# Fitting an antibody to an acidic helix and loop

An aspartate sits at the tip of a helix in an NPH3 domain-containing protein from Pseudomonas, just where the chain opens into a loop rich in glycine and acidic residues. This protein is our target, and the binder is an antibody Fv.

Target sequence: MIIPIQRLSPDTLQRLIEDFVSRDGTDNGDESTESQKVTRVRAELDAGSAVIYYDAEFSQCILAARDQVPPEMIRAWHEEQLS

Starting Fv: VH: EVQLVESGGDLVKPGGSLKLSCAASRFKFSIYGMSWVRQTPDKRLEWVATIRRDGSKKYYPDSVKGRFTISRDNAKNTLYLQMSSLRSEDTAMYYCARMDKKSMGYWGQGTSVTVSS VL: DVVMTQTPLSLPVSLGDQASISCRSSQSLVDSDGNNRLHWYLQKPGQSPKVLMYKASNRFSGVSDRFSGSGSGTDFTLKISRVEAEDLGVYFCSQTYHSPLTFGAGTKLELK

In silico complex, binder last:
Amino acid sequence: MIIPIQRLSPDTLQRLIEDFVSRDGTDNGDESTESQKVTRVRAELDAGSAVIYYDAEFSQCILAARDQVPPEMIRAWHEEQLS
Amino acid sequence: EVQLVESGGDLVKPGGSLKLSCAASRFKFSIYGMSWVRQTPDKRLEWVATIRRDGSKKYYPDSVKGRFTISRDNAKNTLYLQMSSLRSEDTAMYYCARMDKKSMGYWGQGTSVTVSS
Amino acid sequence: DVVMTQTPLSLPVSLGDQASISCRSSQSLVDSDGNNRLHWYLQKPGQSPKVLMYKASNRFSGVSDRFSGSGSGTDFTLKISRVEAEDLGVYFCSQTYHSPLTFGAGTKLELK
């Protein structure tokens, strides 16, 4: 189930974004800072190229690129937006 | 709980090759960067490689650059380390580690590599 | 490479003691966001390393509040308020700001 980012408190959204960025490794040898990565992810969420969804298998909210989310979940989200 | 299981460690001769695997389960593998870290016989820890969640970037220290390749298959929840041109100083326990908080947040149990003539 | 120097290398204790372990880096570990990229791990006998602290002072989930971390820049300290048997083992500090990522040589916490 995709979670609209507007349903999340600003603090919760910020923590989810920070968690996502902090899981990808270190900035070691990378020109981007953690703050720059957080800003890009926030822009991707605003644009819809990244989404937050509830993963029932692991009982947690997951931030992921839209193309990494099961197509049936994307279709269900799209249909909910139209109703 | 998070589970990381390394395999493929063996006794090999100098100049040889070996491919290590790390099977991940009980977490969403595709959202985490992954690393290999080795513990040499003197118990020192040495970082070996890091790969981003999508495989888009790979990082190595100079000691292994050009000889080792980290890779991942997110569909199979598996991390790999291809090692070539092995040297005696590559003898170690090899751990895979899940990245979190810009650190090695969870470590597997390790697989042993011995490079000896 | 950034050298991580731990002191002491061996720390004999009695159960219930306070323990303090020092880690010093050859370069500053403060990143451009103001975070200290210094982490602590415990390797218990016969086990793989397990994370305790990230970014100097933050405990990972499930880590006892008996552990606390402090310090900034190049000087860092891990403290254990009341040593228990499950705390025995080798403590490593590491840095993840400079390439290559590096570890200290370890501090062995052991019974007197």

All structures and binding changes here are computed from modelled interfaces, not measured. Antibody residues are marked HC (heavy chain) or LC (light chain) and numbered sequentially along each chain; unmarked residues belong to the target. Each mutant is built on the best design so far, the incumbent, and compared with it.

## The helix tip and its flanks

What do HC Lys102→Ser and LC Ser32→Asn do? The lysine, in the CDR-H3 loop, forms a salt bridge with Asp27, touches Glu34, lies near the like-charged Lys37 and shares a backbone hydrogen bond with Ser22. LC Ser32 grazes Thr33.

Prediction: Modelled binding is essentially unchanged, and the starting design stays. HC Ser102 keeps only the backbone bond, while LC Asn32 rests against Thr33. The salt bridge may be dispensable, or its loss may be offset by less repulsion from Lys37.

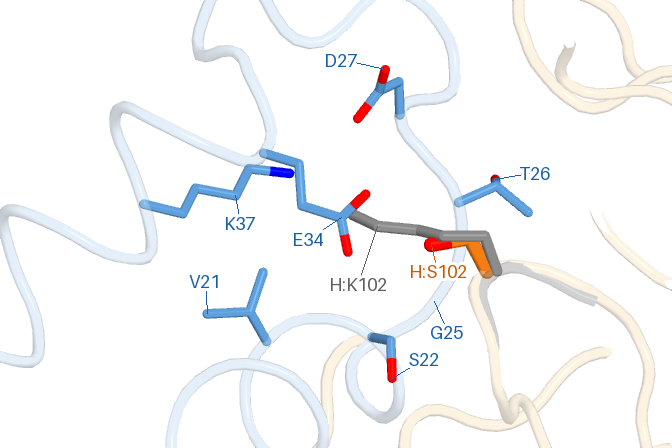
HC Lys102→Ser near Ser22, Asp27 and Lys37, with the old side chain gray, the new one orange and target residues blue. Each close-up shows one of several predicted models, with close polar atoms joined by dashes; the text goes by what most predictions agree on, which may be fewer bonds.

How about HC Arg26→Val with HC Met99→Asp? The arginine only brushes Phe58, and the methionine lies against Gly25.

Prediction: Predicted affinity decreases. HC Val26 remains peripheral, and HC Asp99 adds a hydrogen bond to the Gly25 backbone. That bond may not repay the cost of bringing a negative charge against an acidic loop.

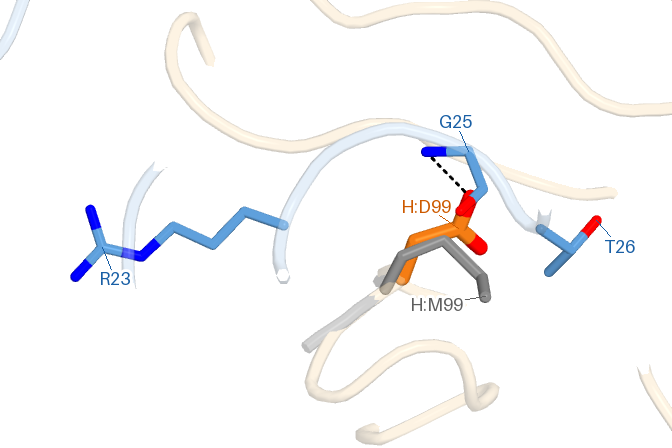
HC Met99→Asp beside Arg23, Gly25 and Thr26.

What follows from HC Lys28→Met and HC Gly33→Ile? In CDR-H1, the lysine lies across Phe58 and Ile62, while the glycine bonds backbone to backbone with Arg23.

Prediction: A large predicted loss. The complex cannot be modelled reliably, so there are no new contacts to read. Glycine lets backbones approach closely, and a branched side chain may obstruct that approach.

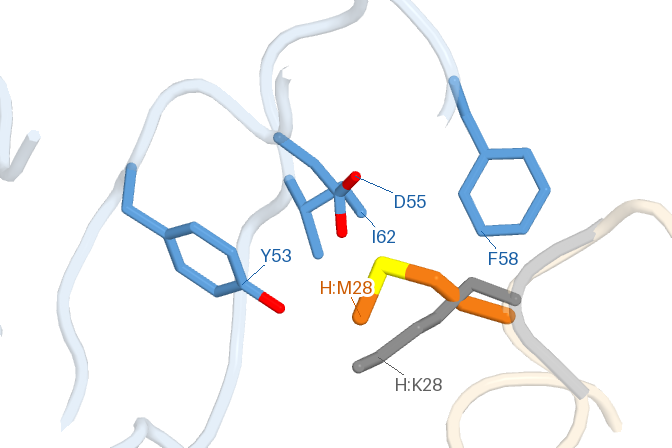
HC Lys28→Met, laid onto the incumbent's pose, near Asp55, Phe58 and Ile62.

Do HC Arg53→Lys and LC Leu101→Ile make a difference? The CDR-H2 arginine nestles against Phe20 and the helix-tip aspartate, Asp24, hydrogen bonding to both and forming a salt bridge with the latter. The leucine touches Thr26 and Asn28.

Prediction: The modelled interaction gets much weaker. HC Lys53 scarcely reaches Phe20 or Asp24, and LC Ile101 retains only Thr26. Lysine preserves charge but lacks arginine's flat, multi-donor head, which may matter here, though the light-chain change could share the blame.

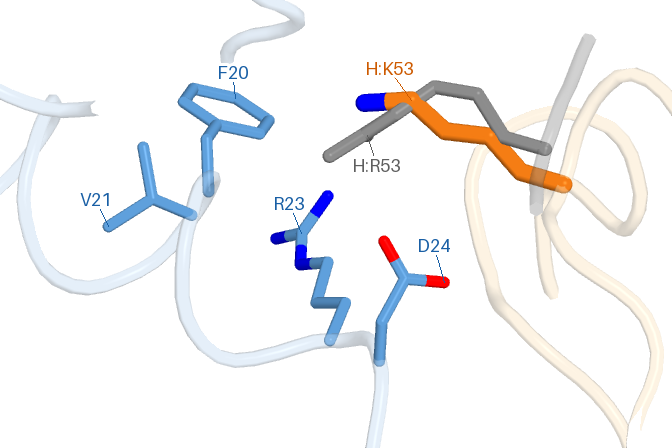
HC Arg53→Lys beside Phe20 and Asp24.

## The acidic loop and the surface around Arg23

What happens with HC Tyr59→Leu and LC Tyr97→His? The heavy-chain tyrosine leans on Gly29 and hydrogen bonds to Asp30; the light-chain one skims Asn28.

Prediction: This mutant is predicted to bind worse. HC Leu59 contacts Thr26 instead, and LC His97 makes a backbone bond with Gly29. These additions apparently fail to cover the lost bond to Asp30 and the loosening of CDR-H2 around Asp24.

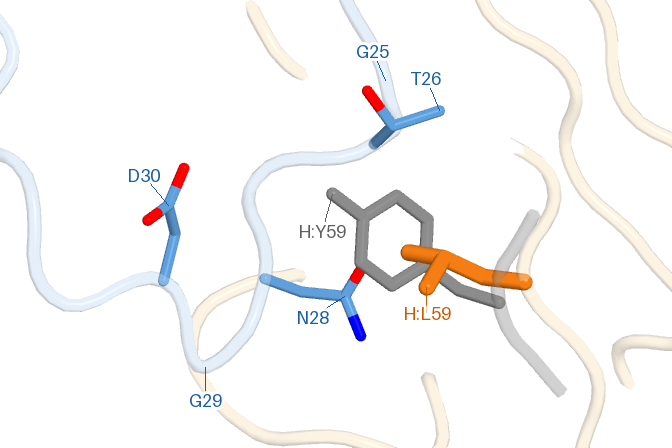
HC Tyr59→Leu near Thr26, Gly29 and Asp30.

How does CDR-H1 respond to HC Ile31→Val and HC Gly33→Leu? The isoleucine meets Ile62, and the glycine supplies the backbone bond to Arg23.

Prediction: Predicted affinity decreases sharply, and no dependable binding geometry emerges. With a different partner substitution this time, suspicion grows that bulk at HC position 33 is the problem.

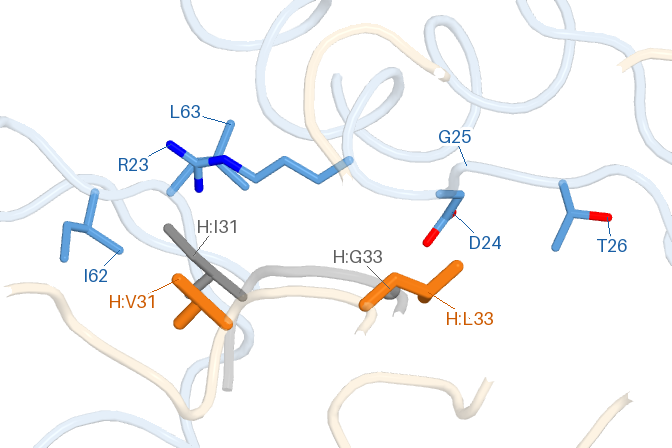
HC Gly33→Leu and HC Ile31→Val with Arg23, Asp24 and Ile62.

What of HC Tyr32→Val with HC Lys102→Arg? The tyrosine rests on Arg23, while the lysine contacts Ser22 and Glu34 and pairs with Asp27.

Prediction: Computed binding holds level, so the incumbent stays. HC Val32 still touches Arg23. HC Arg102 bonds to the backbones of Val21 and Gly25 and moves the salt bridge to Glu34, but remains near Lys37. That lingering repulsion, or the smaller valine, may cancel any benefit.

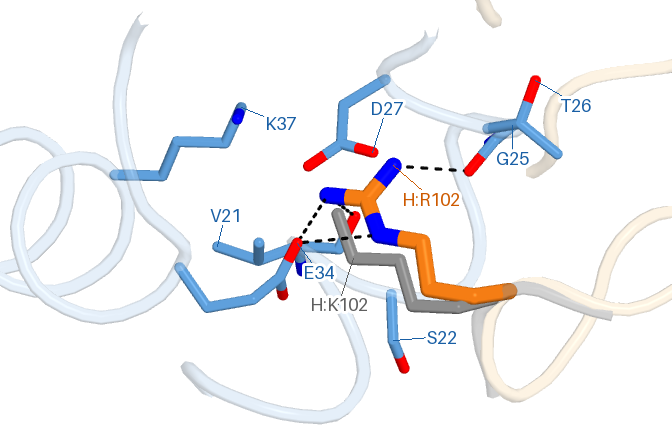
HC Lys102→Arg among Val21, Gly25, Glu34 and Lys37.

Where do HC Gly33→His and HC Lys101→Leu lead? The glycine bonds to Arg23, and the lysine holds the helix through a salt bridge to Asp19 and a backbone bond to Ser22.

Prediction: The pair is predicted to diminish binding greatly. The antibody shifts, with HC His33 against Arg23 and HC Leu101 against Glu18 and Asp19. A backbone hydrogen bond to Asp19 appears, but the original bonds and salt bridge vanish. Crowding and lost charge pairing probably both contribute.

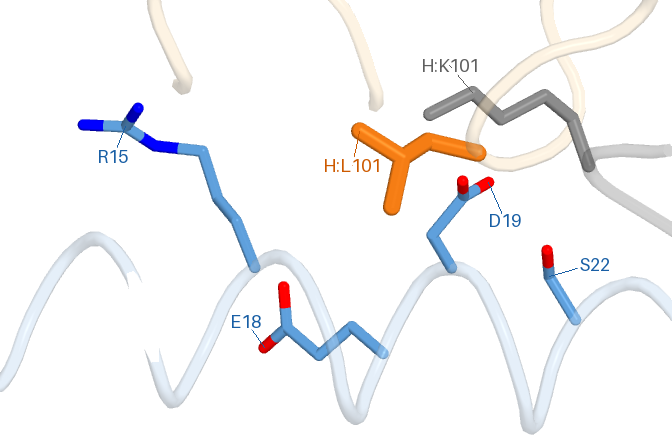
HC Lys101→Leu beside Glu18, Asp19 and Ser22.

What if HC Gly33→Ile comes with LC Arg37→Ser? The glycine holds the Arg23 backbone, and the arginine forms a salt bridge with Asp27.

Prediction: Another large predicted loss, with no trustworthy placement of the antibody. Every replacement of HC Gly33 has now fared badly, suggesting there is no room for a large side chain. The arginine's own contribution cannot be separated out.

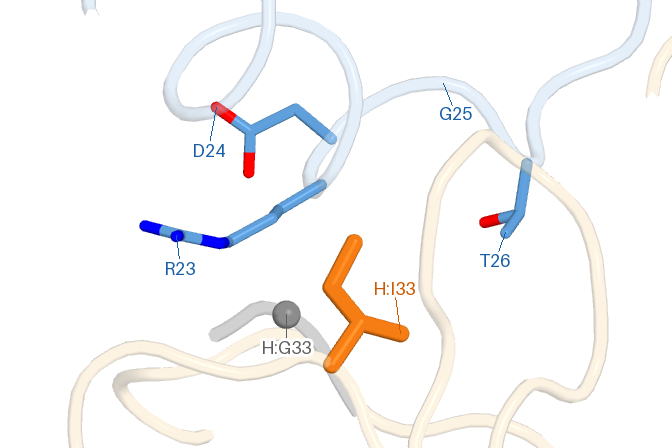
HC Gly33→Ile near Arg23, Asp24 and Gly25.

## CDR-H2 and the aspartates

How do HC Ile31→Phe and HC Arg52→Lys fare? The isoleucine touches Ile62; the arginine lies against Asp24 and pairs with Asp30, close to Lys37.

Prediction: The modelled interaction gets weaker. HC Phe31 extends its contact to Ala64, but HC Lys52 loses the Asp30 salt bridge while staying near Lys37. It plausibly keeps the cost of a positive charge with less of the reward.

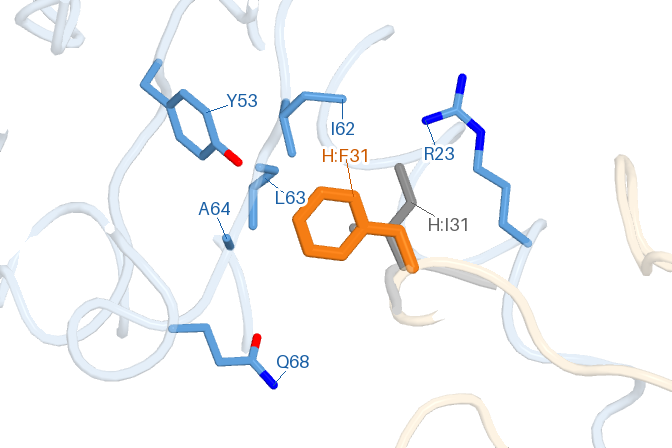
HC Ile31→Phe beside Ile62 and Ala64.

What comes of HC Arg53→Leu with LC Pro100→Ile? The arginine grips Phe20 and Asp24, whereas the proline has no consistent target contact.

Prediction: A predicted loss. LC Ile100 stays out of contact. HC Leu53 still touches both partners and keeps its backbone bond to Asp24, but gives up the salt bridge and the bond to Phe20. Retained packing may explain why this mutant suffers less than the one carrying HC Lys53.

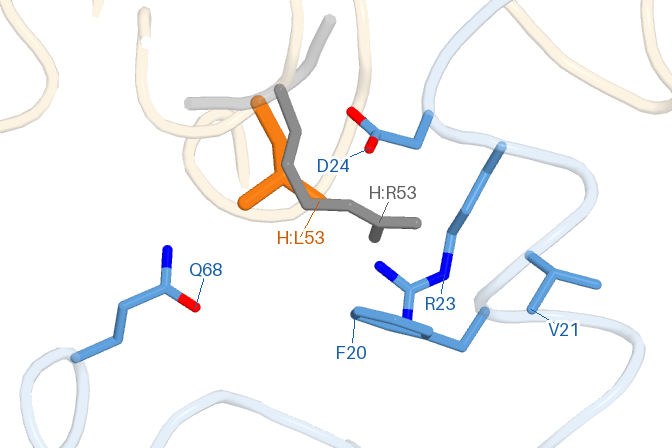
HC Arg53→Leu next to Phe20 and Asp24.

## CDR-H3 and its light-chain neighbours

What is the effect of HC Arg26→Pro and HC Lys102→Asn? The arginine sits at the fringe of Phe58, and the lysine pairs with Asp27 amid Ser22, Glu34 and Lys37.

Prediction: Predicted affinity increases, and both substitutions enter the incumbent. HC Asn102 keeps its hold on Ser22 and hydrogen bonds to the Gly25 backbone. It may benefit from combining that bond, which serine lacks, with neutrality near Lys37, which arginine lacks. HC Pro26 hardly meets the target but could help by stiffening its loop.

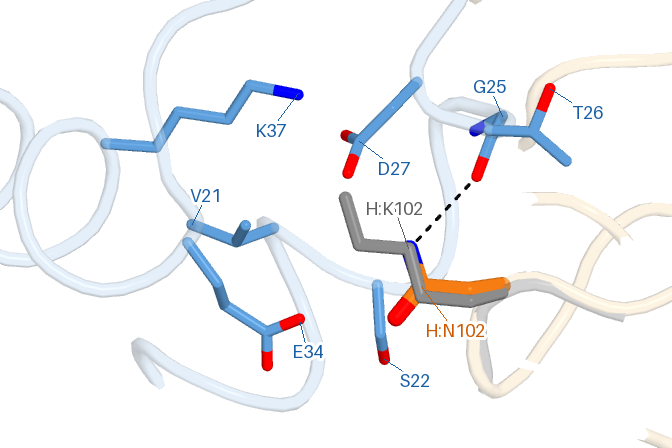
HC Lys102→Asn among Ser22, Gly25, Asp27 and Lys37.

How does this incumbent take HC Tyr32→Phe and LC Thr96→Ala? The tyrosine lies on Arg23 and the threonine on Thr26.

Prediction: The pair is predicted to boost binding and is carried forward. HC Phe32 keeps the Arg23 contact, while LC Ala96 only grazes the target loop. HC Asn102 now touches Thr26 and bonds to Asp27, and HC Met99 reaches Arg23, although LC Arg37 loses its salt bridges. The smaller side chains may let the target settle against CDR-H3; neither substitution can claim sole credit.

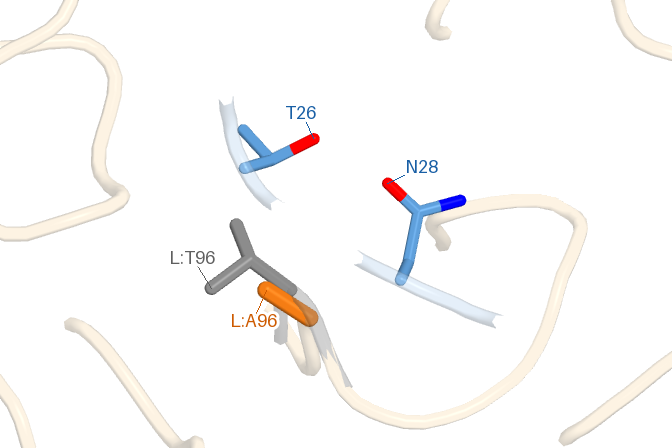
LC Thr96→Ala beside Thr26 and Asn28.

What about HC Arg53→Thr with HC Asn102→Phe? The arginine engages Phe20 and Asp24, and the asparagine bonds to Ser22, Gly25 and Asp27.

Prediction: The mutant is predicted to bind worse. HC Thr53 hydrogen bonds to Asp24 but loses the salt bridge and Phe20. HC Phe102 spreads over Val21, Ser22, Asp27 and Glu34, keeping only its backbone hydrogen bond. Nonpolar bulk seems a poor exchange for polar contacts, though either substitution could be responsible.

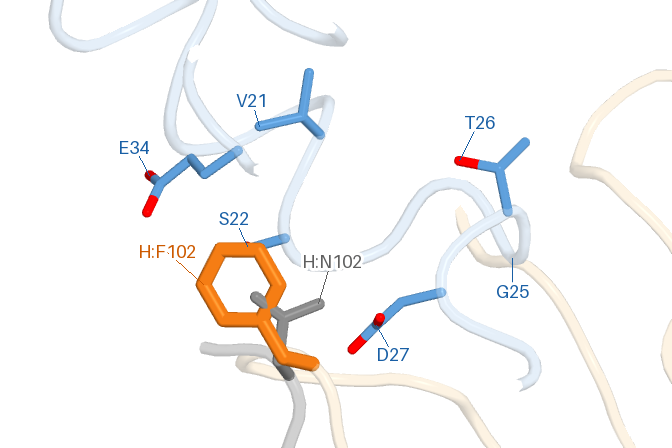
HC Asn102→Phe near Val21, Ser22, Asp27 and Glu34.

## The rim of the interface

Do HC Phe27→Glu and HC Ile51→Met matter? The old residues make only glancing contact, with Phe58 and Asp24 respectively.

Prediction: Predicted affinity decreases. Both new residues stay marginal, with HC Glu27 also brushing Gln60, so the contacts do not explain the loss. The original side chains may support the antibody's own loops.

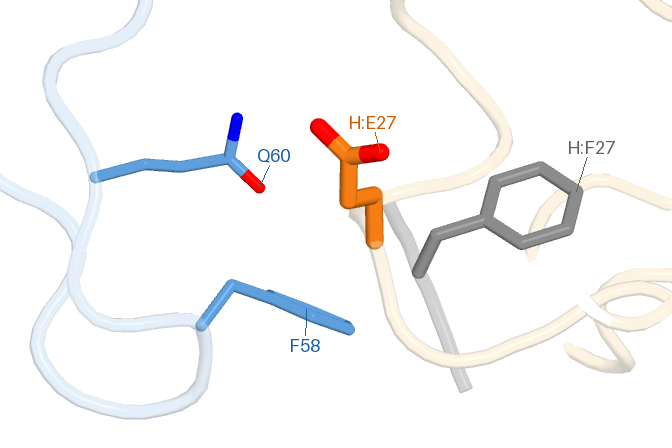
HC Phe27→Glu near Phe58 and Gln60.

What do HC Asp54→Glu and LC Ser32→His bring? The aspartate has no stable partner on the target, and the serine just reaches Thr33.

Prediction: Expected binding is about the same, and the incumbent stands. HC Glu54 remains unengaged, LC His32 rests on Thr33, and LC Ser99 gains a hydrogen bond to Asn28. As with asparagine earlier, closer contact with Thr33 appears to add little.

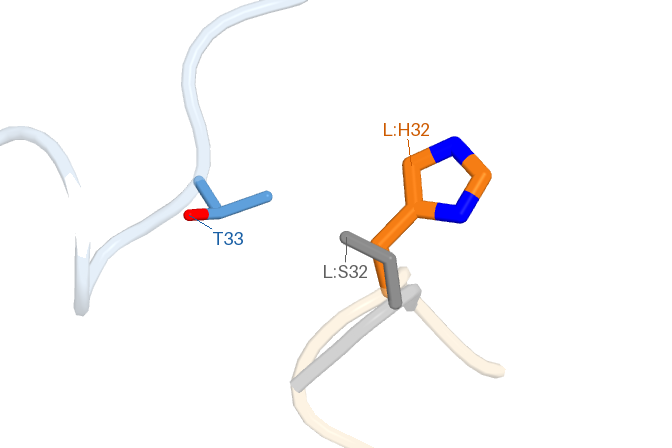
LC Ser32→His beside Thr33.

## The whole interface

The best design overall carries HC Arg26→Pro, HC Tyr32→Phe, HC Lys102→Asn and LC Thr96→Ala, and is predicted to bind better than the starting Fv.

Final Fv: VH: EVQLVESGGDLVKPGGSLKLSCAASPFKFSIFGMSWVRQTPDKRLEWVATIRRDGSKKYYPDSVKGRFTISRDNAKNTLYLQMSSLRSEDTAMYYCARMDKNSMGYWGQGTSVTVSS VL: DVVMTQTPLSLPVSLGDQASISCRSSQSLVDSDGNNRLHWYLQKPGQSPKVLMYKASNRFSGVSDRFSGSGSGTDFTLKISRVEAEDLGVYFCSQAYHSPLTFGAGTKLELK

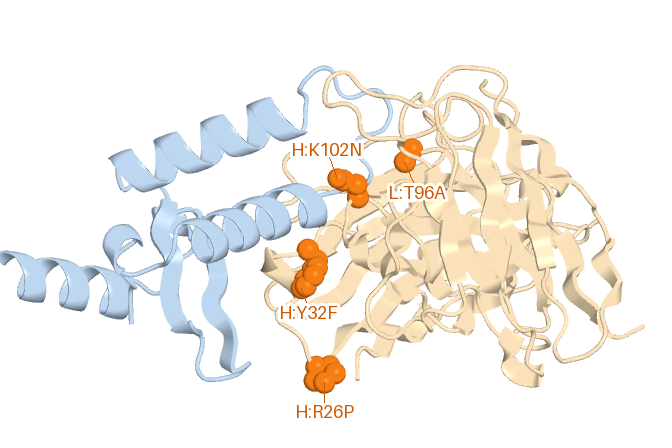
The final complex, with the target pale blue, the binder pale orange and side chains that differ from the start as orange spheres.

What does this target want? Because substitutions come in pairs, preferences at single positions are inferences. The predictions favor a close fit to the backbone from Ser22 to Gly25, with glycine at HC 33. Around it they favor positive charges with specific acidic partners: HC Arg53 with Asp24, HC Arg52 with Asp24 and Asp30, and HC Lys101 with Asp19.

At HC 102, near Lys37, they favor asparagine, a neutral hydrogen bonder. Nonpolar side chains complete the fit, with HC Phe32 and HC Met99 against Arg23, LC Leu101 against Thr26 and Asn28, and a small alanine at LC 96.

The predictions argue most strongly against bulk at HC 33. They also discourage replacing HC Arg52 or HC Arg53, even with lysine, and putting acidic residues at HC 27 or HC 99.